# Reading an antibody's interface with a DsrE family protein

The target is a DsrE family protein from Bacteroidota, possibly a single domain of it, and the binder is an antibody Fv. All structures and outcomes here are computed, with effects derived by comparing predicted interfaces rather than by experiment.

Target sequence: MKYLSFIVIFLLFSFASEAQVSKHRVVWDLSSADTTVQGAVFRQINNARTEIPDLDIEVVFHGQAVFAVMKDSTQFASRIKIAKEKGVTLAVCNNSLRRLKIDPSQVSPMATVVPSAVAELIKKQTEGWSYLKASH

Starting design: VH: QVQLVQSGAEVKKPGASVKVSCKASGYTFTSRAIVWVRQAPGQGLEWMGDLLPRYGYAFYSENFKGRVTMTRDTSTSTVYMELSSLRSEDTAVYYCARNGDKPWTIGHWGQGTLVTVSS VL: DIQMTQSPSSLSASVGDRVTITCQASQDIYGFLSWYQQKPGKAPKLLIYYADKLEDGVPSRFSGSGSGQDYTLTISSLQPEDFATYYCLQLDDPPFTFGQGTKLEIK

The predicted pose of the binder on its target:
């Protein structure tokens, strides 16, 4: 007859413990060809990690922004390396690669090719990731 | 043997344009970025931008305010840098260089092209 | 823009000396720094990449060190062919920027 009270108390402690766990996750939507906008994303990642050290981060490159994450690209090669080493997911839209006639094998090994930027952004937001549109 | 051979020296008037060529050999032309760097007489080095020859896509330094255009011709393995609306302060040696075999380097340099802008 | 400040701007030294040239970035550049040697009338030549890695064919008397904002090029025993101008370059954030240069002269 008293087992129900112990179960409720245990469940409440379990819920309280899980509520204290940080669930901060962010996905950046990066399609701009503007290198100032692209550079700002990497700086904002650093700023966000300073304030939220355990933040899960993904950047979705699509449109002409995909050129920043090619094997041969030099503009953000260092920032890409640091981001990957710090656990940032760098995702590249395959639909954008096809429109630009780029073979997926030409993408930086630091990045992951995803089928569609739009679908990736939708899935992350459905999973509860915060959405940031890359801008100044 | 990697070589970058640039076009010869040029003398220009203010307001004109110049187009410097850089012919690459000794490697797969489309495999590496080509970087443009200039050096005014007695001065340091200034990065101008780079081109991805595979795509014909270029990243430009904002310091040139849209005056620079970089193009390539894959059939001749040649990159071009065009600087428009020339000023006397654009007098410099212009270098093309390839990204090196090591990550995050500028490894192989052309011989340089002197561009003199004078009235 | 990341500013790169080299010190000294010029230096006189004798063959056999240890020479140290420093480069300070206006922000952390995460070791994405290279060192170049330039002789008059010649294109720059890569010496050191990724702060402390020696380029192939460069003599072992050249070495690099540093992290964060502060980087150093060292020539352990100066040779006659080492008289040149030396530049650092940051490749962390565009626009990529060179230091102002250090002219190394023979005493």
């Amino acid at each position: 007859m008293k087992y129900l009270s112990f179960i409720v108390i245990f469940l409440l402690f379990s819920f309280a413990s899980e509520a204290q766990v940080s669930k901060h996750r962010v996905v950046w939507d990066l399609s701009s060809a503007d290198t100032t906008v692209q550079g700002a994303v990497f700086r904002q990642i650093n700023n966000a990690r300073t304030e939220i050290p355990d933040l899960d981060i993904e950047v979705v490159f699509h449109g002409q922004a995909v050129f920043a994450v090619m094997k041969d690209s030099t503009q953000f090669a260092s920032r890409i390396k640091i981001a990957k080493e710090k656990g940032v997911t760098l995702a590249v839209c395959n639909n954008s690669l096809r429109r630009l006639k780029i073979d997926p094998s030409q993408v930086s090994p630091m990045a992951t090719v995803v089928p569609s930027a739009v679908a990736e952004l939708i899935k992350k937001q459905t999973e509860g990731w915060s959405y940031l549109k890359a801008s100044h | 043997q990697v070589q970058l051979v640039q076009s010869g020296a040029e003398v220009k008037k203010p307001g004109a344009s110049v187009k410097v060529s850089c012919k690459a050999s000794g490697y797969t032309f489309t495999s590496r970025a080509i970087v443009w760097v200039r050096q005014a007489p007695g001065q340091g080095l200034e990065w101008m931008g780079d081109l991805l020859p595979r795509y014909g896509y270029a990243f430009y330094s904002e310091n040139f305010k849209g005056r620079v255009t970089m193009t390539r011709d894959t059939s001749t393995s040649t990159v071009y840098m065009e600087l428009s609306s020339l000023r006397s302060e654009d007098t410099a040696v212009y270098y093309c260089a390839r990204n090196g075999d090591k990550p995050w380097t500028i490894g192989h340099w052309g011989q340089g092209t002197l561009v003199t802008v004078s009235s | 823009d990341i500013q790169m400040t080299q010190s000294p701007s010029s230096l006189s030294a004798s063959v056999g000396d240890r020479v140290t040239i420093t480069c300070q970035a206006s922000q952390d550049i995460y070791g994405f720094l290279s060192w170049y040697q330039q002789k008059p009338g010649k294109a720059p030549k890569l010496l050191i990449y990724y702060a402390d890695k020696l380029e192939d064919g460069v003599p072992s008397r050249f070495s690099g060190s540093g992290s964060g904002q502060d980087y150093t090029l060292t020539i352990s025993s100066l040779q006659p062919e080492d008289f040149a101008t030396y530049y650092c370059l940051q490749l962390d954030d565009p626009p990529f920027t060179f230091g102002q240069g250090t002219k190394l002269e023979i005493k």

H: and L: mark the binder's heavy and light chains, and unprefixed residues are the target's. Numbering is sequential along each chain.

Initially, CDR-H2 covers a largely hydrophobic patch of F67, M70 and I102. Both chains meet the loop from D72 to F76, while CDR-H3, CDR-L1 and CDR-L3 gather around the helix carrying S78, R79, K81 and I82. Each candidate is compared with the baseline, the best design up to that point.

## The light chain along the S78 helix

L:Y30 rests against I82, and L:F32 covers S78, K81 and I82. Do L:Y30M and L:F32S tighten or loosen the modelled complex?

Prediction: They loosen it sharply. Methionine still reaches I82, but serine offers only a hydrogen bond to S78, and the backbones of L:L91 and L:D92 lose theirs to that residue. Reduced coverage of the helix may contribute, though neither substitution is isolated.

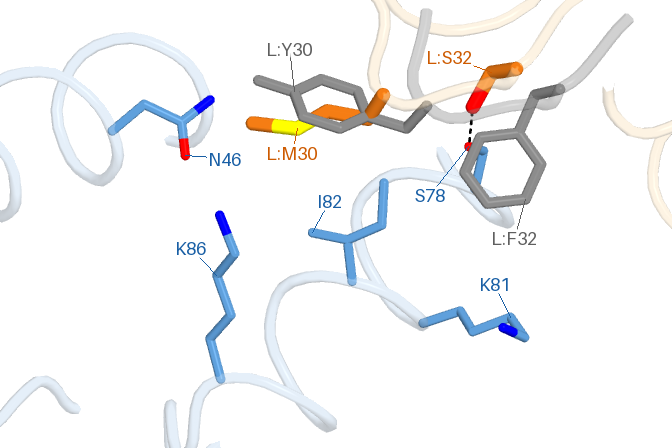
L:Y30M and L:F32S near S78, K81 and I82, with old side chains gray, new ones orange and target residues blue. Each close-up shows one of several predicted models, with close polar atoms joined by dashes; the description keeps to bonds found in a majority of the models.

H:P53 has no steady target contact, while L:D93 forms salt bridges with R43 and R79. Does a candidate with H:P53V and L:D93T retain, exceed or fall short of baseline binding?

Prediction: It exceeds it and becomes the baseline. Threonine hydrogen-bonds to R79, so those salt bridges appear dispensable. Valine makes no steady contact, but H:D50 gains packing against T74 and H:L52 against F67, perhaps because CDR-H2 settles differently.

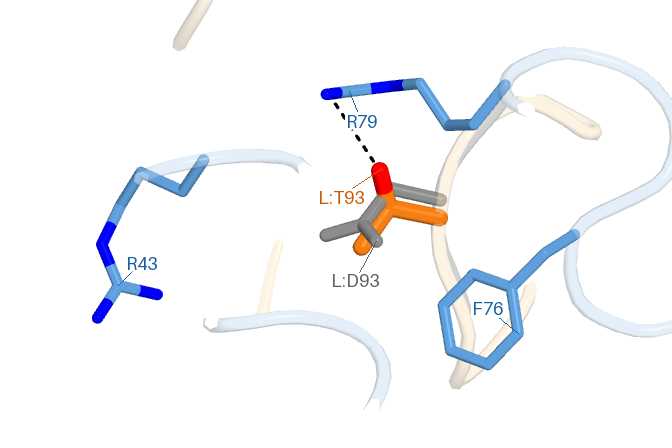
L:D93T beside R43, F76 and R79.

H:G107 stays clear of the target, whereas L:D92 hydrogen-bonds to S78 and pairs with R79's charge. Would H:G107A and L:D92L be worth keeping?

Prediction: Not especially; binding hardly changes, and the baseline stands. Alanine adds no contact, and leucine leans on R79 without the polar bonds. H:Y55 replaces H:R54 as Q106's hydrogen-bond partner. The aspartate's charge seems replaceable here.

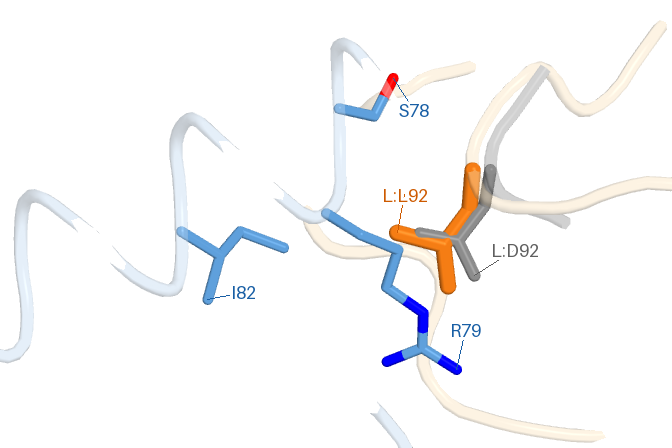
L:D92L beside S78, R79 and I82.

## The heavy-chain loops and their light-chain neighbours

H:N99 only grazes T74, as L:L91 does S78. True or false: H:N99D with L:L91G would favor binding.

Prediction: False; the pair disfavors it and is dropped. Aspartate sits against T74 and glycine remains marginal, while contacts with D72, Q106 and I82 disappear elsewhere. Glycine may leave CDR-L3 less supported, or the new charge may sit poorly near H:D50.

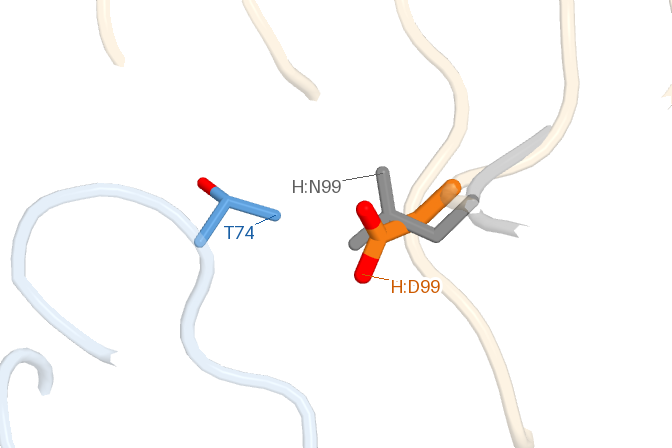
H:N99D next to T74.

H:Y55 lies across F67, M70 and I102, and H:F59 touches T35, F67 and Q75. Do H:Y55I and H:F59L tighten or loosen the complex?

Prediction: They loosen it greatly. The model cannot place the antibody reliably, so no new contacts can be read. Both replacements are hydrophobic, which suggests that the reach or flatness of at least one ring matters.

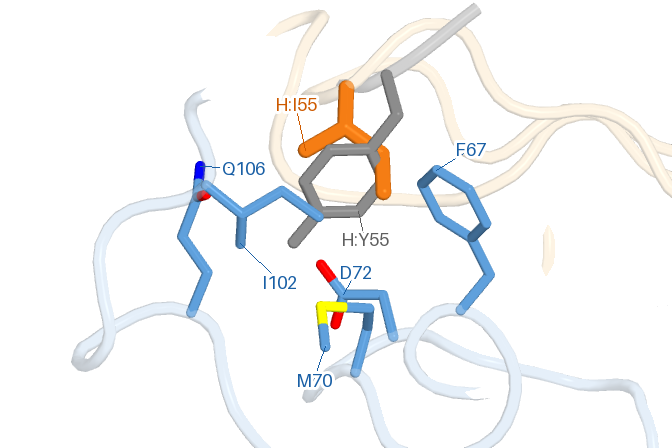
H:Y55I with F67, M70, I102 and Q106.

L:F32 spans S78, K81 and I82, and L:D92 bonds with S78 and R79. With L:F32Q and L:D92Y, is baseline binding retained, exceeded or missed?

Prediction: It falls short. Glutamine touches only S78. Tyrosine keeps the backbone bond to S78 and hydrogen-bonds to R79, without a salt bridge. Since leucine was tolerated at L:92, tyrosine's bulk or glutamine's poorer fit is likelier to matter than the lost charge.

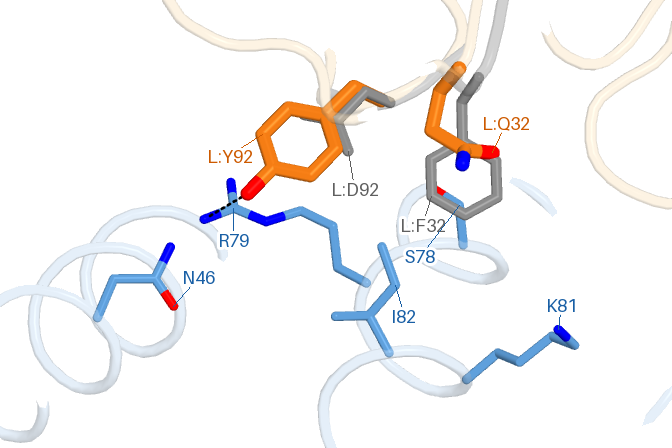
L:F32Q and L:D92Y around S78, R79, K81 and I82.

H:Y55 covers the F67 patch, and L:P94 nestles against Q75 and F76. Would H:Y55H and L:P94T be worth adopting?

Prediction: No, binding declines steeply. Histidine keeps tyrosine's partners and reaches Q106, while threonine hydrogen-bonds to Q75 but leaves F76. A more polar ring may suit the greasy patch poorly, and losing proline may relax CDR-L3.

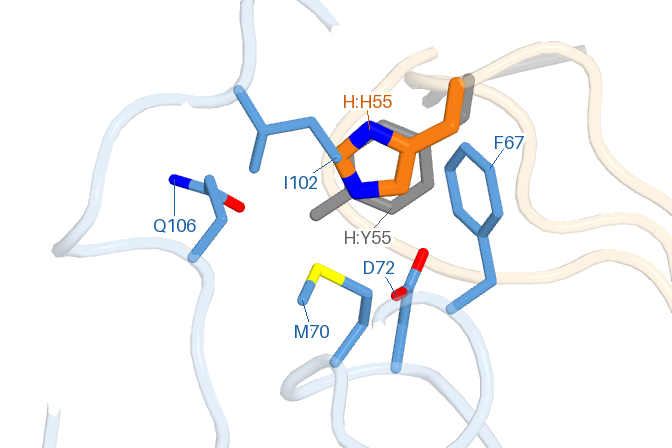
H:Y55H with F67, M70, I102 and Q106.

H:A58 makes no lasting contact. H:W104 lies against A77, S78 and K81 and hydrogen-bonds to A77's backbone. True or false: H:A58P with H:W104F would favor binding.

Prediction: True, and both enter the baseline. Phenylalanine touches the same residues without the hydrogen bond, and H:F59 leaves F67. The contacts do not explain the gain; the smaller ring may fit better, or proline, still off the target, may stiffen CDR-H2.

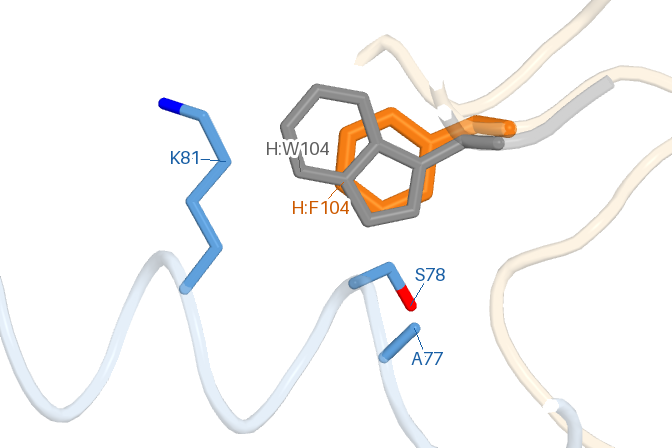
H:W104F against A77, S78 and K81.

H:A33 brushes D72 and T74, and L:Y50 brushes K81. Do H:A33L and L:Y50R tighten or loosen the complex?

Prediction: They loosen it considerably. Leucine meets T74, but H:D50 loses its packing there, and L:L91 loses its backbone bond to S78. Arginine finds no steady partner. Crowding at T74 and repulsion from K81 are both plausible.

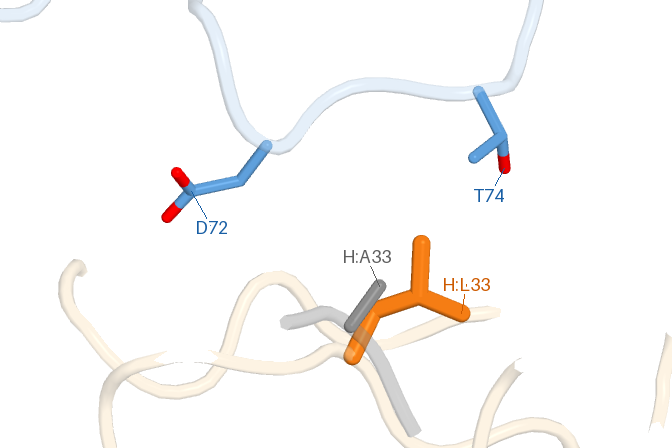
H:A33L beside D72 and T74.

## CDR-L1 beside R79 and I82

In this baseline, L:Y30 touches R79 and I82, and L:F32 touches S78 and I82. Does the L:Y30F, L:F32Y candidate match, exceed or fall short of its binding?

Prediction: It falls short. Position L:30 keeps only I82, L:32 keeps only S78, and L:L91's backbone bond goes. Moving a hydroxyl between the rings may shift how they meet the helix.

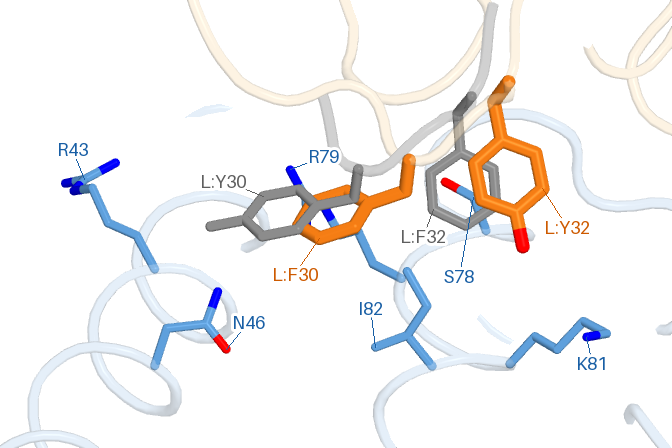
L:Y30F and L:F32Y near S78, R79, K81 and I82.

R79 contacts L:Y30 and forms a salt bridge with L:D92, whose backbone binds S78. Would L:Y30D and L:D92N be worth keeping?

Prediction: Not especially; binding is about level, so the baseline stays. The new aspartate takes over the salt bridge and still touches I82, while asparagine hydrogen-bonds to R79. That arginine seems to accept partners from either loop.

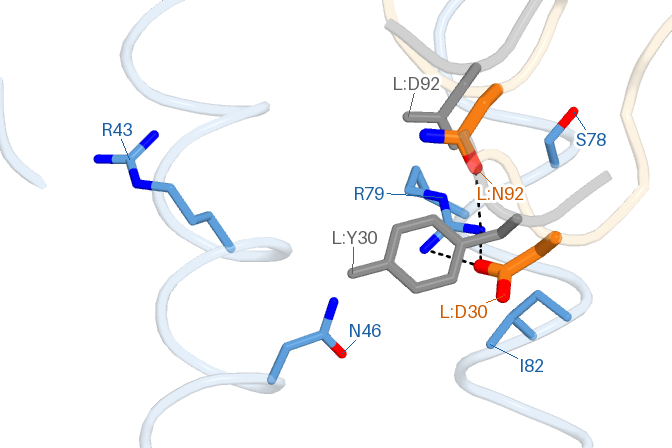
L:Y30D and L:D92N around S78, R79 and I82.

## The F67 patch and the stretch from T74 to K81

H:Y57 rests on F67, and L:F96 on T74 and Q75. True or false: H:Y57V with L:F96L would favor binding.

Prediction: False; it strongly disfavors binding. Valine still touches F67, but leucine has no steady hold on the target. The smaller side chain probably leaves a gap over T74 and Q75, though losing the tyrosine may also cost.

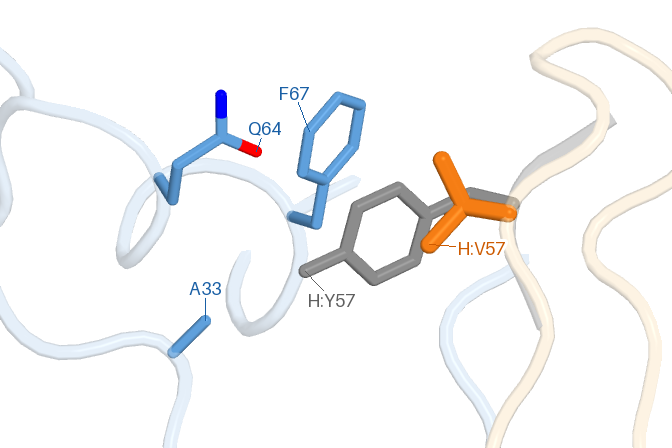
H:Y57V near A33, Q64 and F67.

H:L52 also meets F67. Does H:L52P, combined with L:F96I at the T74–Q75 contact, tighten or loosen the complex?

Prediction: It loosens it drastically, leaving no trustworthy binding arrangement. Proline could distort CDR-H2, and isoleucine, like leucine, may fail to replace the ring.

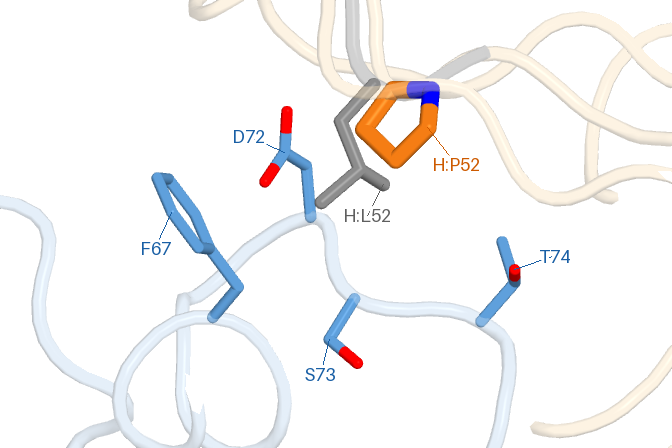
H:L52P near F67, D72, S73 and T74.

H:Y55 covers F67, M70 and I102 and now hydrogen-bonds to Q106, while L:D28 skims R79. Do H:Y55A and L:D28T retain, exceed or fall short of baseline binding?

Prediction: They fall far short. Alanine keeps only F67, and threonine has no steady contact. Uncovering the hydrophobic patch is the likelier cause, consistent with the isoleucine and histidine candidates at H:55.

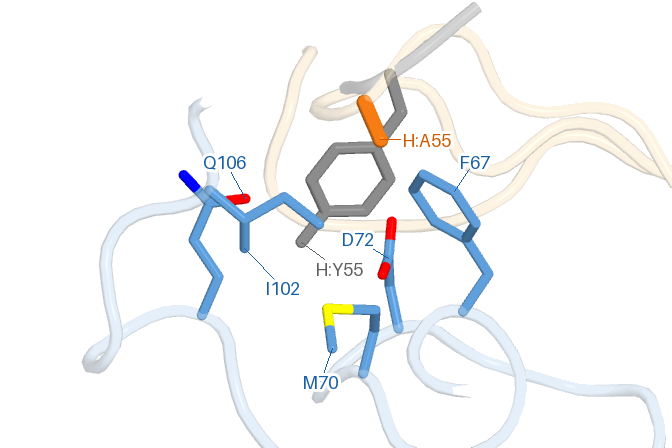
H:Y55A with F67, M70, I102 and Q106.

H:F104 sits against A77, S78 and K81, and L:P94 against Q75 and F76. Would H:F104N and L:P94Y be worth adopting?

Prediction: No, binding drops sharply. Asparagine misses K81, whose long aliphatic stem can suit a ring. Tyrosine reaches T35 and Q75 but, like threonine earlier, gives up F76. Either loss could matter.

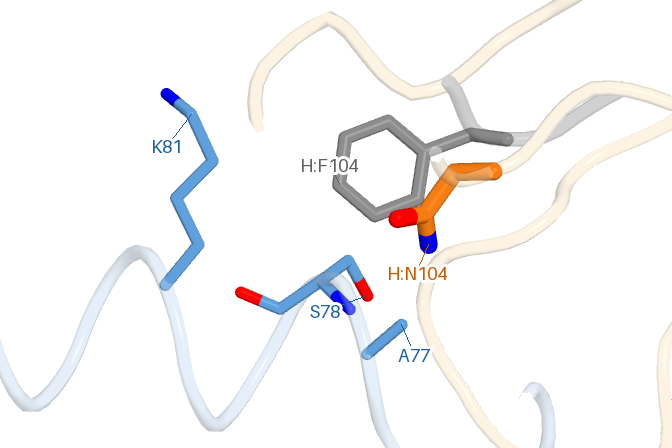
H:F104N beside A77, S78 and K81.

## The margins near D72, T74 and the helix

H:S31 just reaches D72, and L:F32 contacts S78 and I82. True or false: H:S31Y with L:F32S would favor binding.

Prediction: False; binding is essentially unaffected, and neither is kept. Both new residues make only glancing contact, and the L:L91 and L:D92 backbone bonds to S78 vanish. The contacts do not explain this tolerance. L:F32S also appeared in the much poorer first candidate, so its partner substitution or the changed baseline seems to matter.

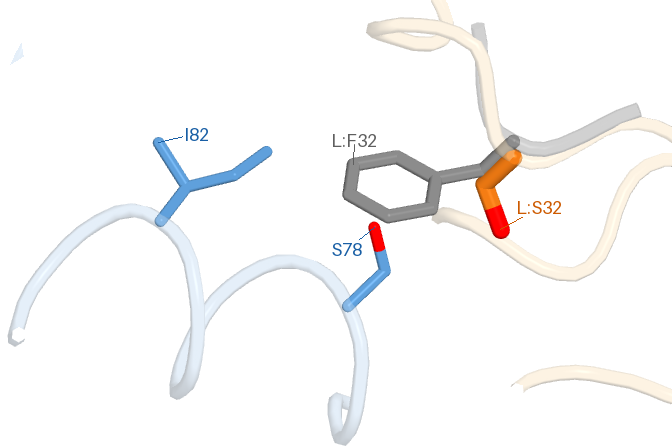
L:F32S near S78 and I82.

H:N99 grazes T74, and L:Y30 lies against R79 and I82. Do H:N99R and L:Y30S tighten or loosen the complex?

Prediction: They tighten it, and both are kept. Arginine presses against T74 and serine hydrogen-bonds to R79, although L:L91's backbone bond is lost. Aspartate also reached T74 in a weaker candidate, so arginine's length or charge may matter more than contact alone. Serine may simply suit R79's polar surroundings.

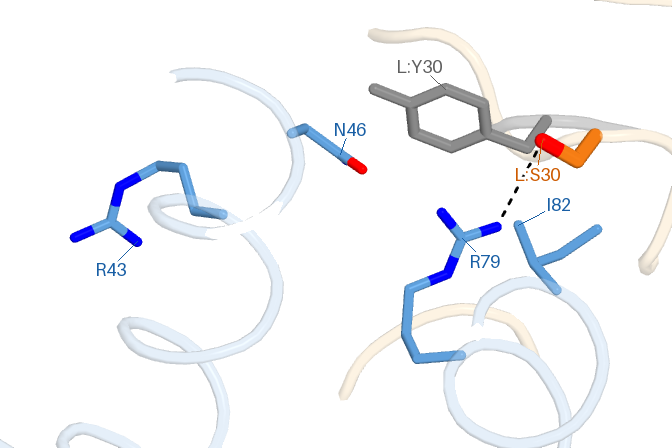
L:Y30S near R43, N46, R79 and I82.

## What this target wants

The best design overall carries H:P53V, H:A58P, H:N99R, H:W104F, L:Y30S and L:D93T. It is predicted to bind far better than the start, with a confidently modelled interface.

Final design: VH: QVQLVQSGAEVKKPGASVKVSCKASGYTFTSRAIVWVRQAPGQGLEWMGDLLVRYGYPFYSENFKGRVTMTRDTSTSTVYMELSSLRSEDTAVYYCARRGDKPFTIGHWGQGTLVTVSS VL: DIQMTQSPSSLSASVGDRVTITCQASQDISGFLSWYQQKPGKAPKLLIYYADKLEDGVPSRFSGSGSGQDYTLTISSLQPEDFATYYCLQLDTPPFTFGQGTKLEIK

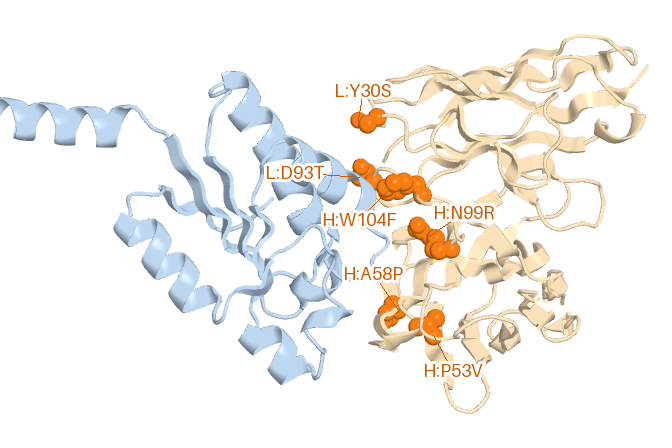
The whole final complex, with the target pale blue, the binder pale orange and side chains that differ from the start as orange spheres.

Because substitutions came in pairs, each lesson is an inference. The predictions favor aromatic cover: H:Y55 over F67, M70 and I102, L:F96 against T74 and Q75, and phenylalanine at H:104 along A77, S78 and K81. They also favor retaining L:P94 beside F76, along with H:L52, H:Y57 and H:F59 in CDR-H2.

Around T74, the preferred arrangement is a hydrogen bond from H:D50, arginine at H:99 and a small residue at H:33. R79 accepts varied partners, and small polar side chains at L:30 and L:93 serve well without adding salt bridges. Phenylalanine remains the safest choice at L:32, though its importance seems to depend on context.

The predictions argue against swapping the central rings for aliphatic or small polar residues, replacing L:P94, putting glycine at L:91, or adding positive charge at L:50 beside K81.